The target is a lysozyme inhibitor LprI N-terminal domain-containing protein from Brucellaceae.

Target sequence: MPMRKATLLTAMLTGILMLPPTAEASPKTALQTLTDCLKGKVNPEDARVCIGRYSDPCAAKAENAAMIPQIAEQSQCLLDEAAAWNTLRDRAVKGWKEDNGTSFSATIAKTAKESERFSRIKCSVFQNADQYGQTGMALEAECLRDEAARTAIFIGYSLN

Starting minibinder sequence: EIKIIEFLTLLSSGQILKVIAKKIDGKLYVKWADINSDEEYDLDSLDEKSQKQVKRSAAFLMD

The predicted pose of the binder on its target:
Amino acid sequence: MPMRKATLLTAMLTGILMLPPTAEASPKTALQTLTDCLKGKVNPEDARVCIGRYSDPCAAKAENAAMIPQIAEQSQCLLDEAAAWNTLRDRAVKGWKEDNGTSFSATIAKTAKESERFSRIKCSVFQNADQYGQTGMALEAECLRDEAARTAIFIGYSLN
Amino acid sequence: EIKIIEFLTLLSSGQILKVIAKKIDGKLYVKWADINSDEEYDLDSLDEKSQKQVKRSAAFLMD
């Protein structure tokens, strides 16, 4: 007679039943957040209201941190949104390649590539520590987010 | 796996459509409706340019 079997079952059942239910699902990804915002947008002007839809509330959670961790957390929020805009950009480029002849879609793909290269150069001006100090990291990240969004919206909406 | 999305798109005609897109086992199925209607139409009721835009927009927002 396994008395220890009854003890294990009770402990497992108690542990399982006593675990708090997760009140909220996992946080939405930046890509999911942007996609949900863009569903109701039909033109580039409306789509631009989605810029910051992920990164603004993400960065707001860092406001109570000490200065250096706060800047690093804000920058990561901005870069996560930039990466999501780059994913949307790549989907839009793929869509044009599937629809159109090689000359037009090649120009669109080149636009995406050169825009990304230019954005790195433009936004790198904020790396000047003498001018911007520690906040330069967040300024660069914000610049990269804005440039990624502009390119994704141009290819995804403006060319229709 | 089944993914479903609804979104709006603006055609060059100035018409705004509600798009209903489903991805079932990697294959995309797309219909459209008037903004305030539940009646869904096949894409072949649209001109070819509009059909391509609707499919491209669905891939953009879904995948």
């Amino acid at each position: 007679m396994p008395m220890r079997k009854a003890t294990l079952l009770t402990a497992m059942l108690t542990g399982i039943l006593m675990l708090p239910p997760t009140a909220e699902a996992s946080p939405k990804t930046a890509l999911q957040t942007l996609t949900d915002c863009l569903k109701g947008k039909v033109n580039p002007e409306d789509a631009r209201v989605c810029i910051g839809r992920y990164s603004d509330p993400c960065a707001a959670k860092a406001e109570n941190a000490a200065m250096i961790p706060q800047i690093a957390e804000q920058s990561q929020c901005l870069l996560d949104e930039a990466a999501a805009w780059n994913t949307l950009r790549d989907r839009a480029v793929k869509g044009w390649k599937e629809d159109n002849g090689t000359s037009f879609s090649a120009t669109i793909a080149k636009t995406a590539k050169e825009s990304e290269r230019f954005s790195r150069i433009k936004c790198s001006v904020f790396q000047n520590a003498d001018q911007y100090g520690q906040t330069g990291m967040a300024l660069e990240a914000e610049c990269l987010r804005d440039e990624a969004a502009r390119t994704a919206i141009f290819i995804g909406y403006s060319l229709n | 796996e089944i993914k479903i999305i609804e979104f709006l798109t603006l055609l060059s005609s100035g018409q705004i459509l509600k798009v209903i897109a489903k991805k079932i086992d990697g294959k995309l199925y797309v219909k459209w409706a008037d903004i305030n209607s539940d009646e869904e139409y096949d894409l072949d009721s649209l001109d070819e340019k509009s059909q391509k835009q609707v499919k491209r927009s669905a891939a953009f927002l879904m995948d």

All structures here are computed models of the binder with its target, and every binding outcome is a prediction drawn from them.

## Mutant 1: position 60

Changing F to W at position 60 sent computed binding sharply down. In the starting design, this helix residue sat among the target's L88, A92, G156 and Y157, and its backbone hydrogen bonded to R91. The mutant could not be placed reliably, perhaps because the larger ring suited that mostly hydrophobic pocket less well.

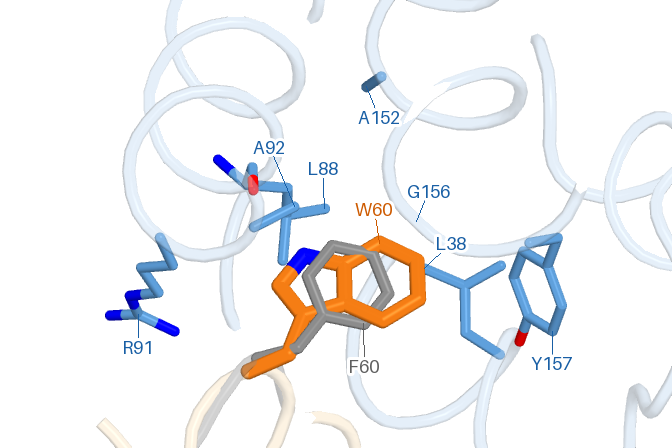
F to W at position 60 near target L88, A92 and Y157, with the old side chain gray, the new one orange and target residues blue. Each close-up shows one of several predicted models, with close polar atoms joined by dashes; some don't hold up in repeat predictions, and the text doesn't count them.

## Mutant 2: position 52

K to F at position 52 was predicted to be very harmful. The binder's helical K52 had rested against target D99 and hydrogen bonded to its backbone. No dependable complex emerged, plausibly because a phenyl ring offers neither a hydrogen bond donor nor a positive charge to this acidic spot.

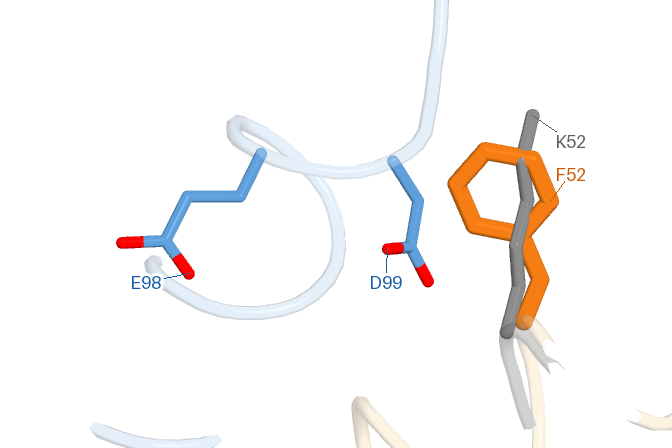
K to F at position 52, overlaid on the earlier pose beside target E98 and D99.

## Mutant 3: positions 34 and 49

With D to P at position 34 and K to I at position 49, predicted binding was greatly reduced. Neither binder residue had touched the target consistently, so contacts do not explain why the binding mode became uncertain. Proline may have disturbed the third strand, but the mutations were not tested separately.

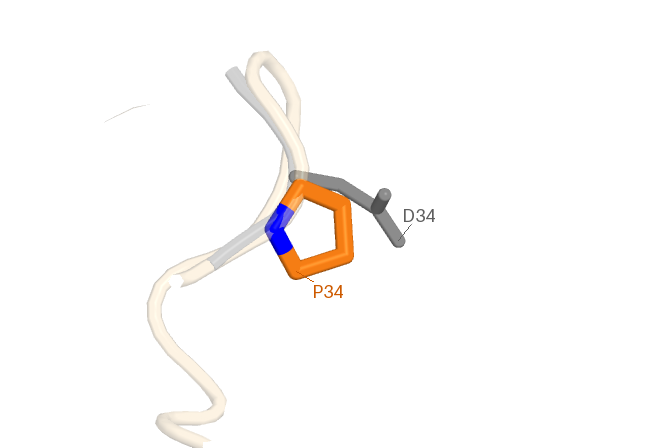
D to P at position 34, overlaid on the earlier pose, with no target residue close enough to draw.

## Mutant 4: positions 56 and 59

R to D at position 56 plus A to Q at position 59 drove computed binding far down. The binder's R56 had lain against target G95, W96 and D99, with a salt bridge to D99 and a hydrogen bond to N160, while A59 only grazed target R91. The mutant found no settled position. Putting an acid opposite D99 is the likelier cause, though Q59 may have contributed.

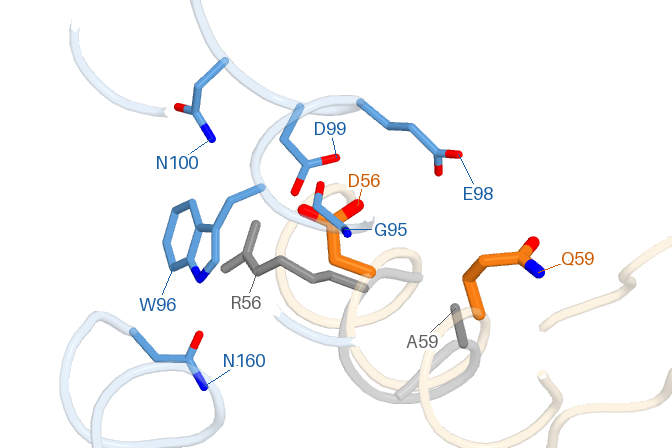
R to D at position 56 and A to Q at position 59, overlaid near target G95, W96, D99 and N160.

## Mutant 5: position 8

Predicted binding was much reduced by L to F at position 8. On the binder's first strand, L8 had made a backbone-to-backbone hydrogen bond with target K39 and leaned on G40. The model gave no trustworthy arrangement for the mutant, suggesting that a rigid aromatic ring is awkward where the backbones meet.

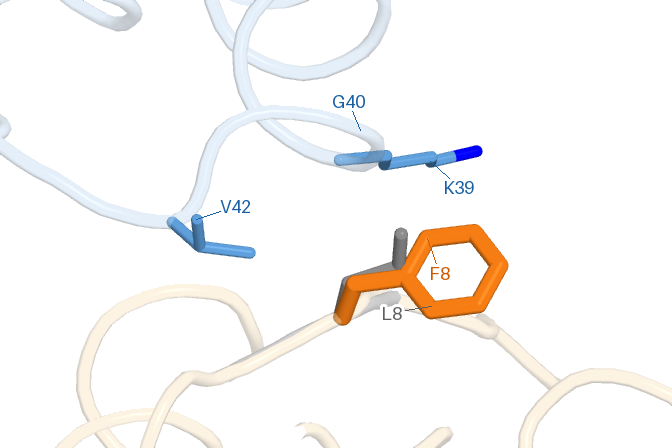
L to F at position 8, overlaid near target K39, G40 and V42.

## Mutant 6: position 8

L to K at position 8 improved predicted binding. K8 kept the backbone hydrogen bond to target K39 and gave up the G40 contact, while the binder's F60 gained contact with target L38. This position may be exposed enough to prefer a flexible, polar side chain over either leucine or phenylalanine. The mutant became the current lead.

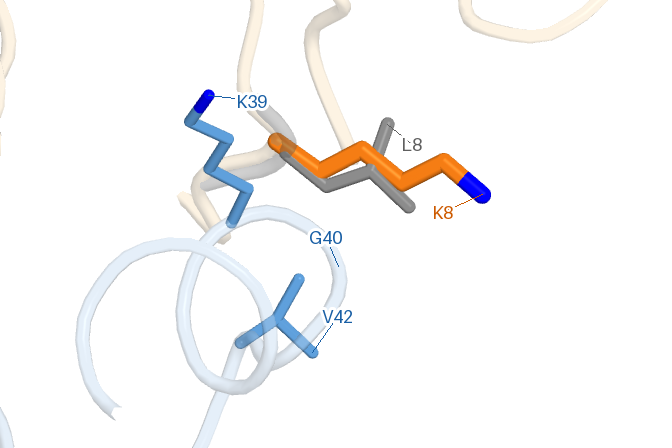
L to K at position 8 beside target K39, G40 and V42.

## Mutant 7: positions 8 and 60

Computed binding fell steeply with K to L at position 8 and F to Y at position 60. The lead's bond to target K39 and its filled pocket gave way to an uncertain complex. Restoring leucine undid the previous gain, but the starting design had docked with L8, so tyrosine probably added a cost by bringing a hydroxyl into hydrophobic surroundings.

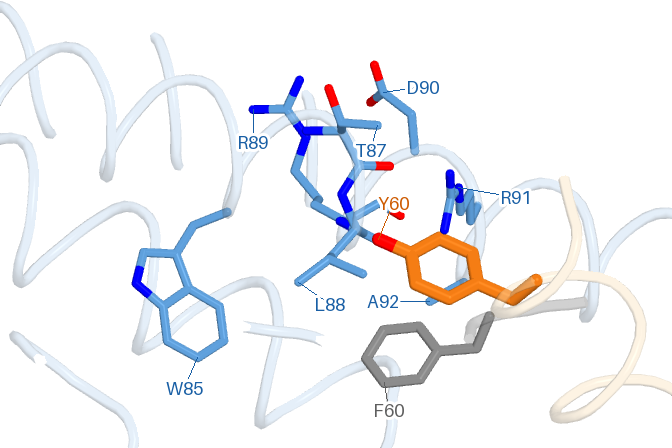
F to Y at position 60, overlaid near target L88, R91 and A92.

## Mutant 8: position 60

On its own, F to I at position 60 was predicted to be strongly harmful. The lead's F60 touched target L38, L88, A92, G156 and Y157, whereas the isoleucine version had no clear placement. Hydrophobicity alone seems insufficient, and a shorter, branched side chain probably cannot fill the space as a flat ring does.

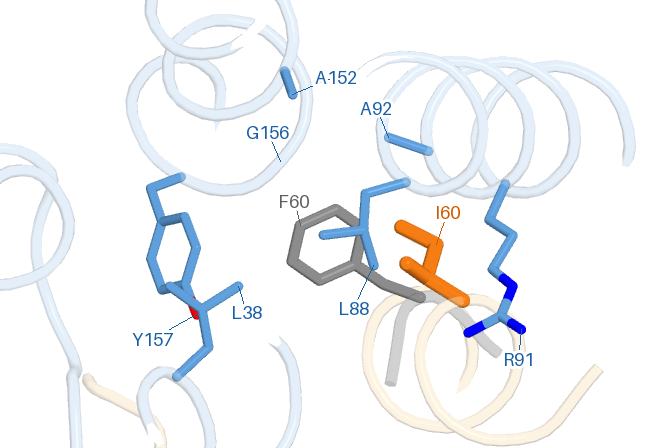
F to I at position 60, overlaid among target L38, L88, A92 and Y157.

## Mutant 9: position 60

F to W at position 60, this time with K8 present, reduced predicted binding. W60 kept the phenylalanine's pocket contacts, also pressed against target R91, and traded the backbone hydrogen bond to R91 for a bond to the L88 backbone. The complex was interpretable here, unlike in mutant 1, but the added contact did not pay off, possibly because the ring was too large.

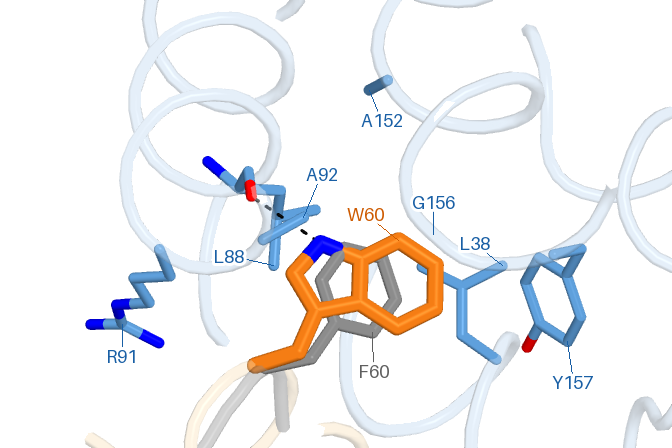
F to W at position 60 among target L38, L88, R91, A92 and Y157.

## Mutant 10: positions 60 and 61

Pairing F to T at position 60 with L to D at position 61 cut predicted binding drastically. Both binder residues had touched target L38, with F60 also filling the adjoining pocket. No convincing complex formed. Either mutation could be responsible, since each put a small polar group against a hydrophobic surface.

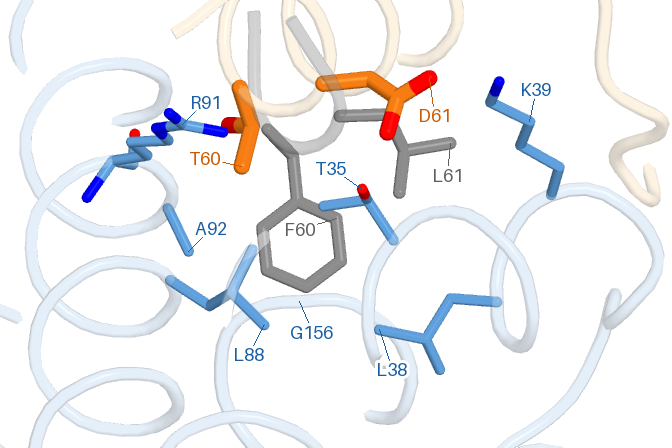
F to T at position 60 and L to D at position 61, overlaid near target T35, L38, L88 and A92.

## Mutant 11: positions 9 and 10

T to L at position 9 and L to F at position 10 were together predicted to be very harmful. On the binder's first strand, T9 had just brushed the target's loop residue V42, and L10 had rested on it. The mutant's position was unresolved. Extra hydrophobic bulk may fit poorly here, although neither mutation can be singled out.

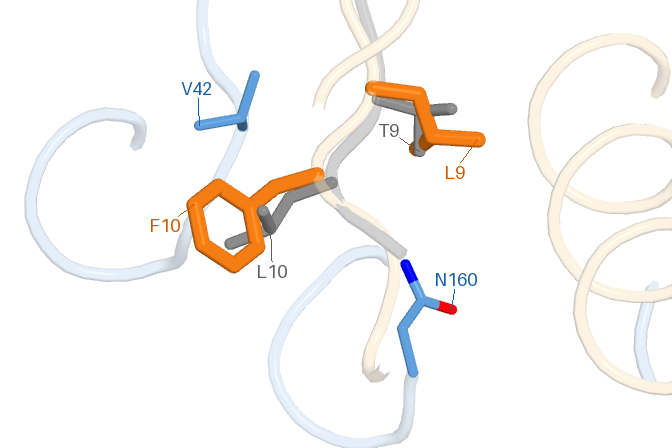
T to L at position 9 and L to F at position 10, overlaid near target V42 and N160.

## Mutant 12: positions 6 and 7

After E to P at position 6 and F to L at position 7, computed binding went far down. The binder's F7 had lain along target K39, which E6 scarcely reached, and the mutant did not dock reliably. Proline could have distorted the strand, or leucine could have covered the lysine's aliphatic stem less well.

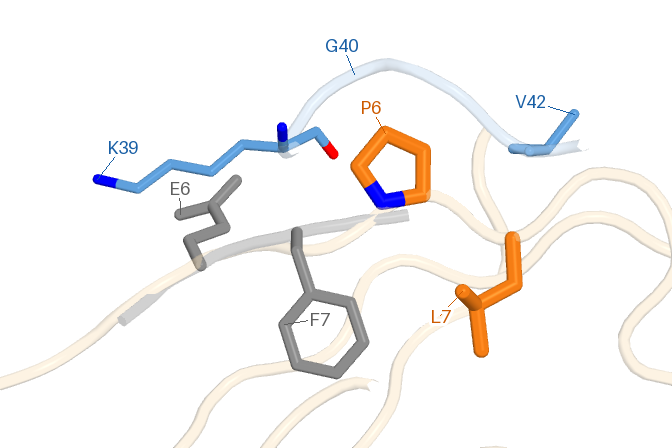
E to P at position 6 and F to L at position 7, overlaid near target K39, G40 and V42.

## Mutant 13: positions 7 and 52

F to V at position 7 combined with K to F at position 52 left predicted binding greatly reduced. In the lead, F7 touched target K39 and K52 touched target D99, but the mutant gave no dependable contacts to compare. The position 52 mutation had already been costly alone, so this says little about valine at position 7.

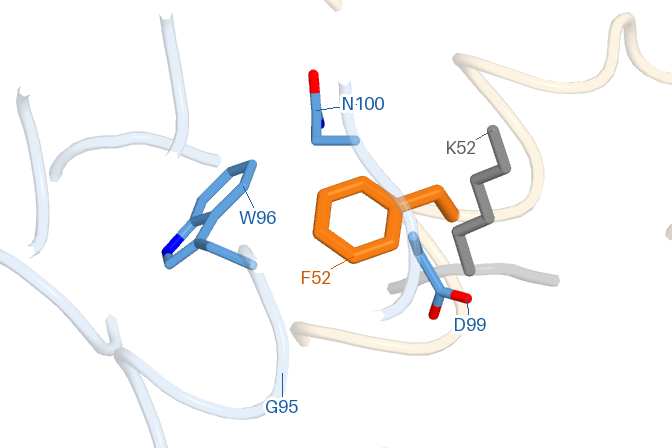
K to F at position 52 near target G95, W96, D99 and N100.

## Mutant 14: position 60

Computed binding dropped heavily for F to Q at position 60. The ring's contacts with target L38, L88, A92, G156 and Y157 were replaced by no well-defined interface. A flexible, polar amide is presumably a poor match for a pocket that seems to select for both shape and hydrophobicity.

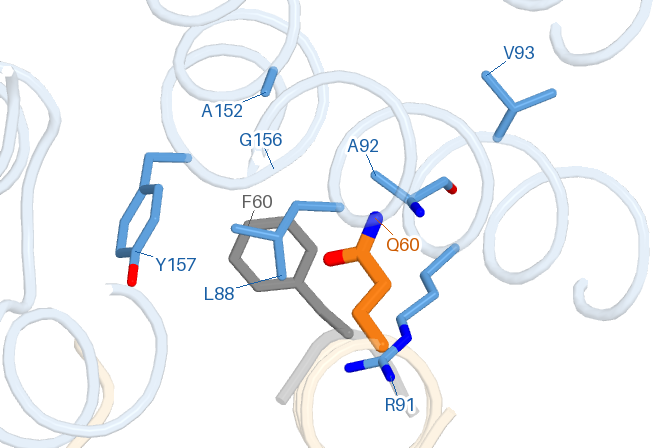
F to Q at position 60, overlaid near target L88, A92, G156 and Y157.

## Mutant 15: positions 10 and 59

L to Q at position 10 with A to I at position 59 was predicted to be helpful. Q10 stayed against target V42, as leucine had. Where A59 had only skimmed target R91, I59 reached K94 and G95 on the same target helix. That added coverage is a plausible source of the gain, but neither mutation was isolated. Both were carried into the current lead.

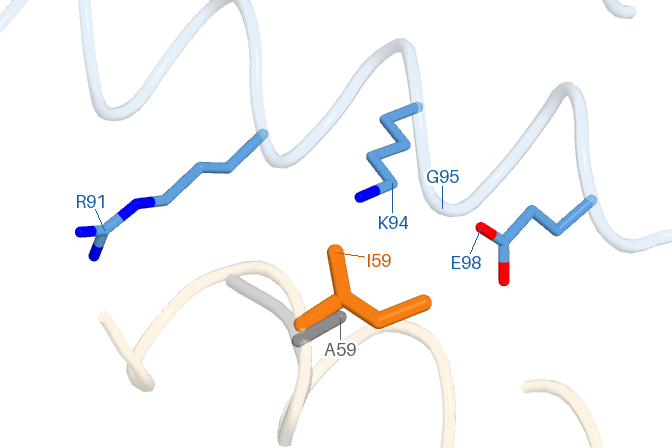
A to I at position 59 near target R91, K94, G95 and E98.

## Mutant 16: positions 10 and 20

Predicted binding was essentially unchanged by Q to K at position 10 and I to V at position 20. K10 preserved the contact with target V42, and position 20, on the second strand, had no lasting target contact either way. The binder's K23 came near the like-charged target K94 with no evident net cost. Position 10 appears tolerant of long polar side chains, but the current lead kept Q10 and I20.

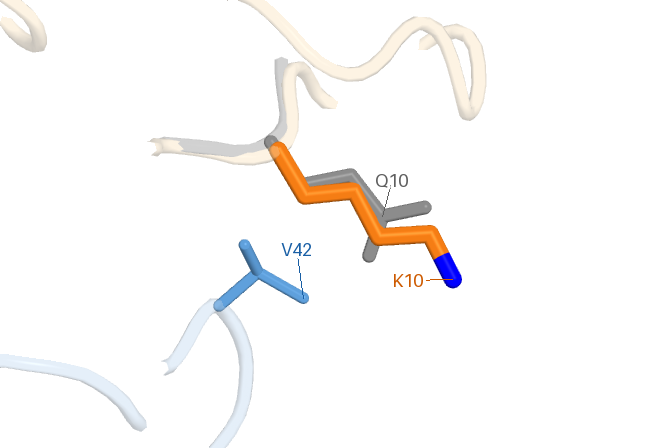
Q to K at position 10 beside target V42.

## Mutant 17: position 57

Computed binding went up with S to K at position 57. The serine on the binder's helix had made no consistent target contact. Lysine hydrogen bonded to the backbone of the target's loop residue K41 and lay against Y157, while the binder's L61 picked up target K39. Its length probably let it bridge a gap that serine could not. This became the current lead.

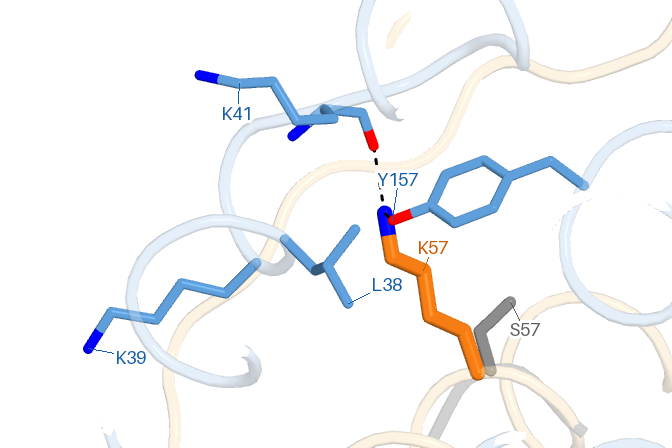
S to K at position 57 near target L38, K39, K41 and Y157.

## Mutant 18: position 56

R to S at position 56 was predicted to be highly harmful. Serine touched target G95 and hydrogen bonded to its backbone, but the arginine's D99 salt bridge, N160 hydrogen bond and W96 contact were gone. The binder's I59 and F60 also lost their interactions with target R91, and F60 left target L38. R56 therefore seems to help seat the neighboring stretch of helix too.

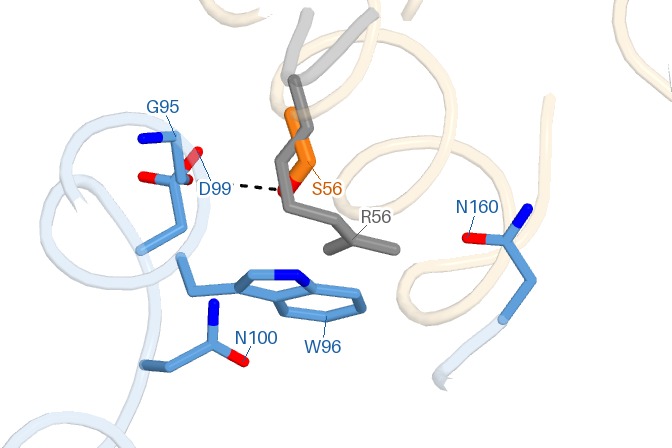
R to S at position 56 near target G95, W96, D99 and N160.

## What the target wants

The best design overall was mutant 17, which carried K8, Q10, K57 and I59. Its predicted binding was greatly improved over the start, and its interface was modeled with confidence.

Final sequence: EIKIIEFKTQLSSGQILKVIAKKIDGKLYVKWADINSDEEYDLDSLDEKSQKQVKRKAIFLMD

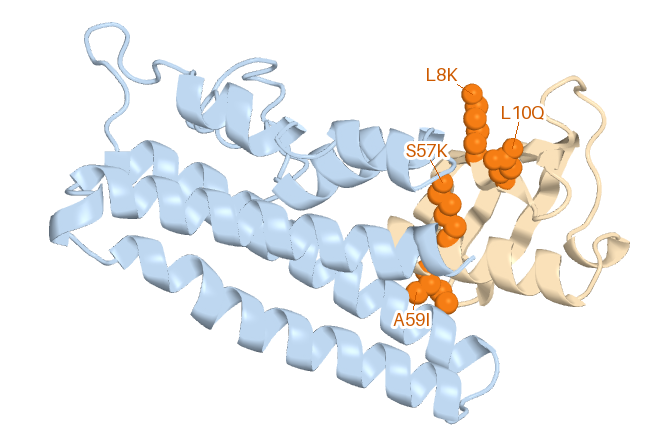
The final complex, with the target pale blue, the binder pale orange and side chains that differ from the start as orange spheres.

The predictions favor a binder helix anchored by phenylalanine at position 60, in the pocket lined by target L38, L88, A92 and Y157, and by arginine at position 56, reaching target W96, D99 and N160. Around these, they favor lysine at 52 beside target D99 and lysine at 57 reaching the target's K41 backbone. Hydrophobic I59 and L61 covered nearby target helices, though neither was tested alone.

On the binder's first strand, the models favor keeping I5 and F7 against target K39, with lysine at 8 maintaining the backbone hydrogen bond. Position 10 appears to accept glutamine or lysine against target V42.

The predictions argue against larger, smaller or more polar replacements for F60, short or acidic residues at 56, and phenylalanine at 8 or 52. Strand prolines and extra bulk at 9 and 10 also look risky, although that evidence came only from paired mutations.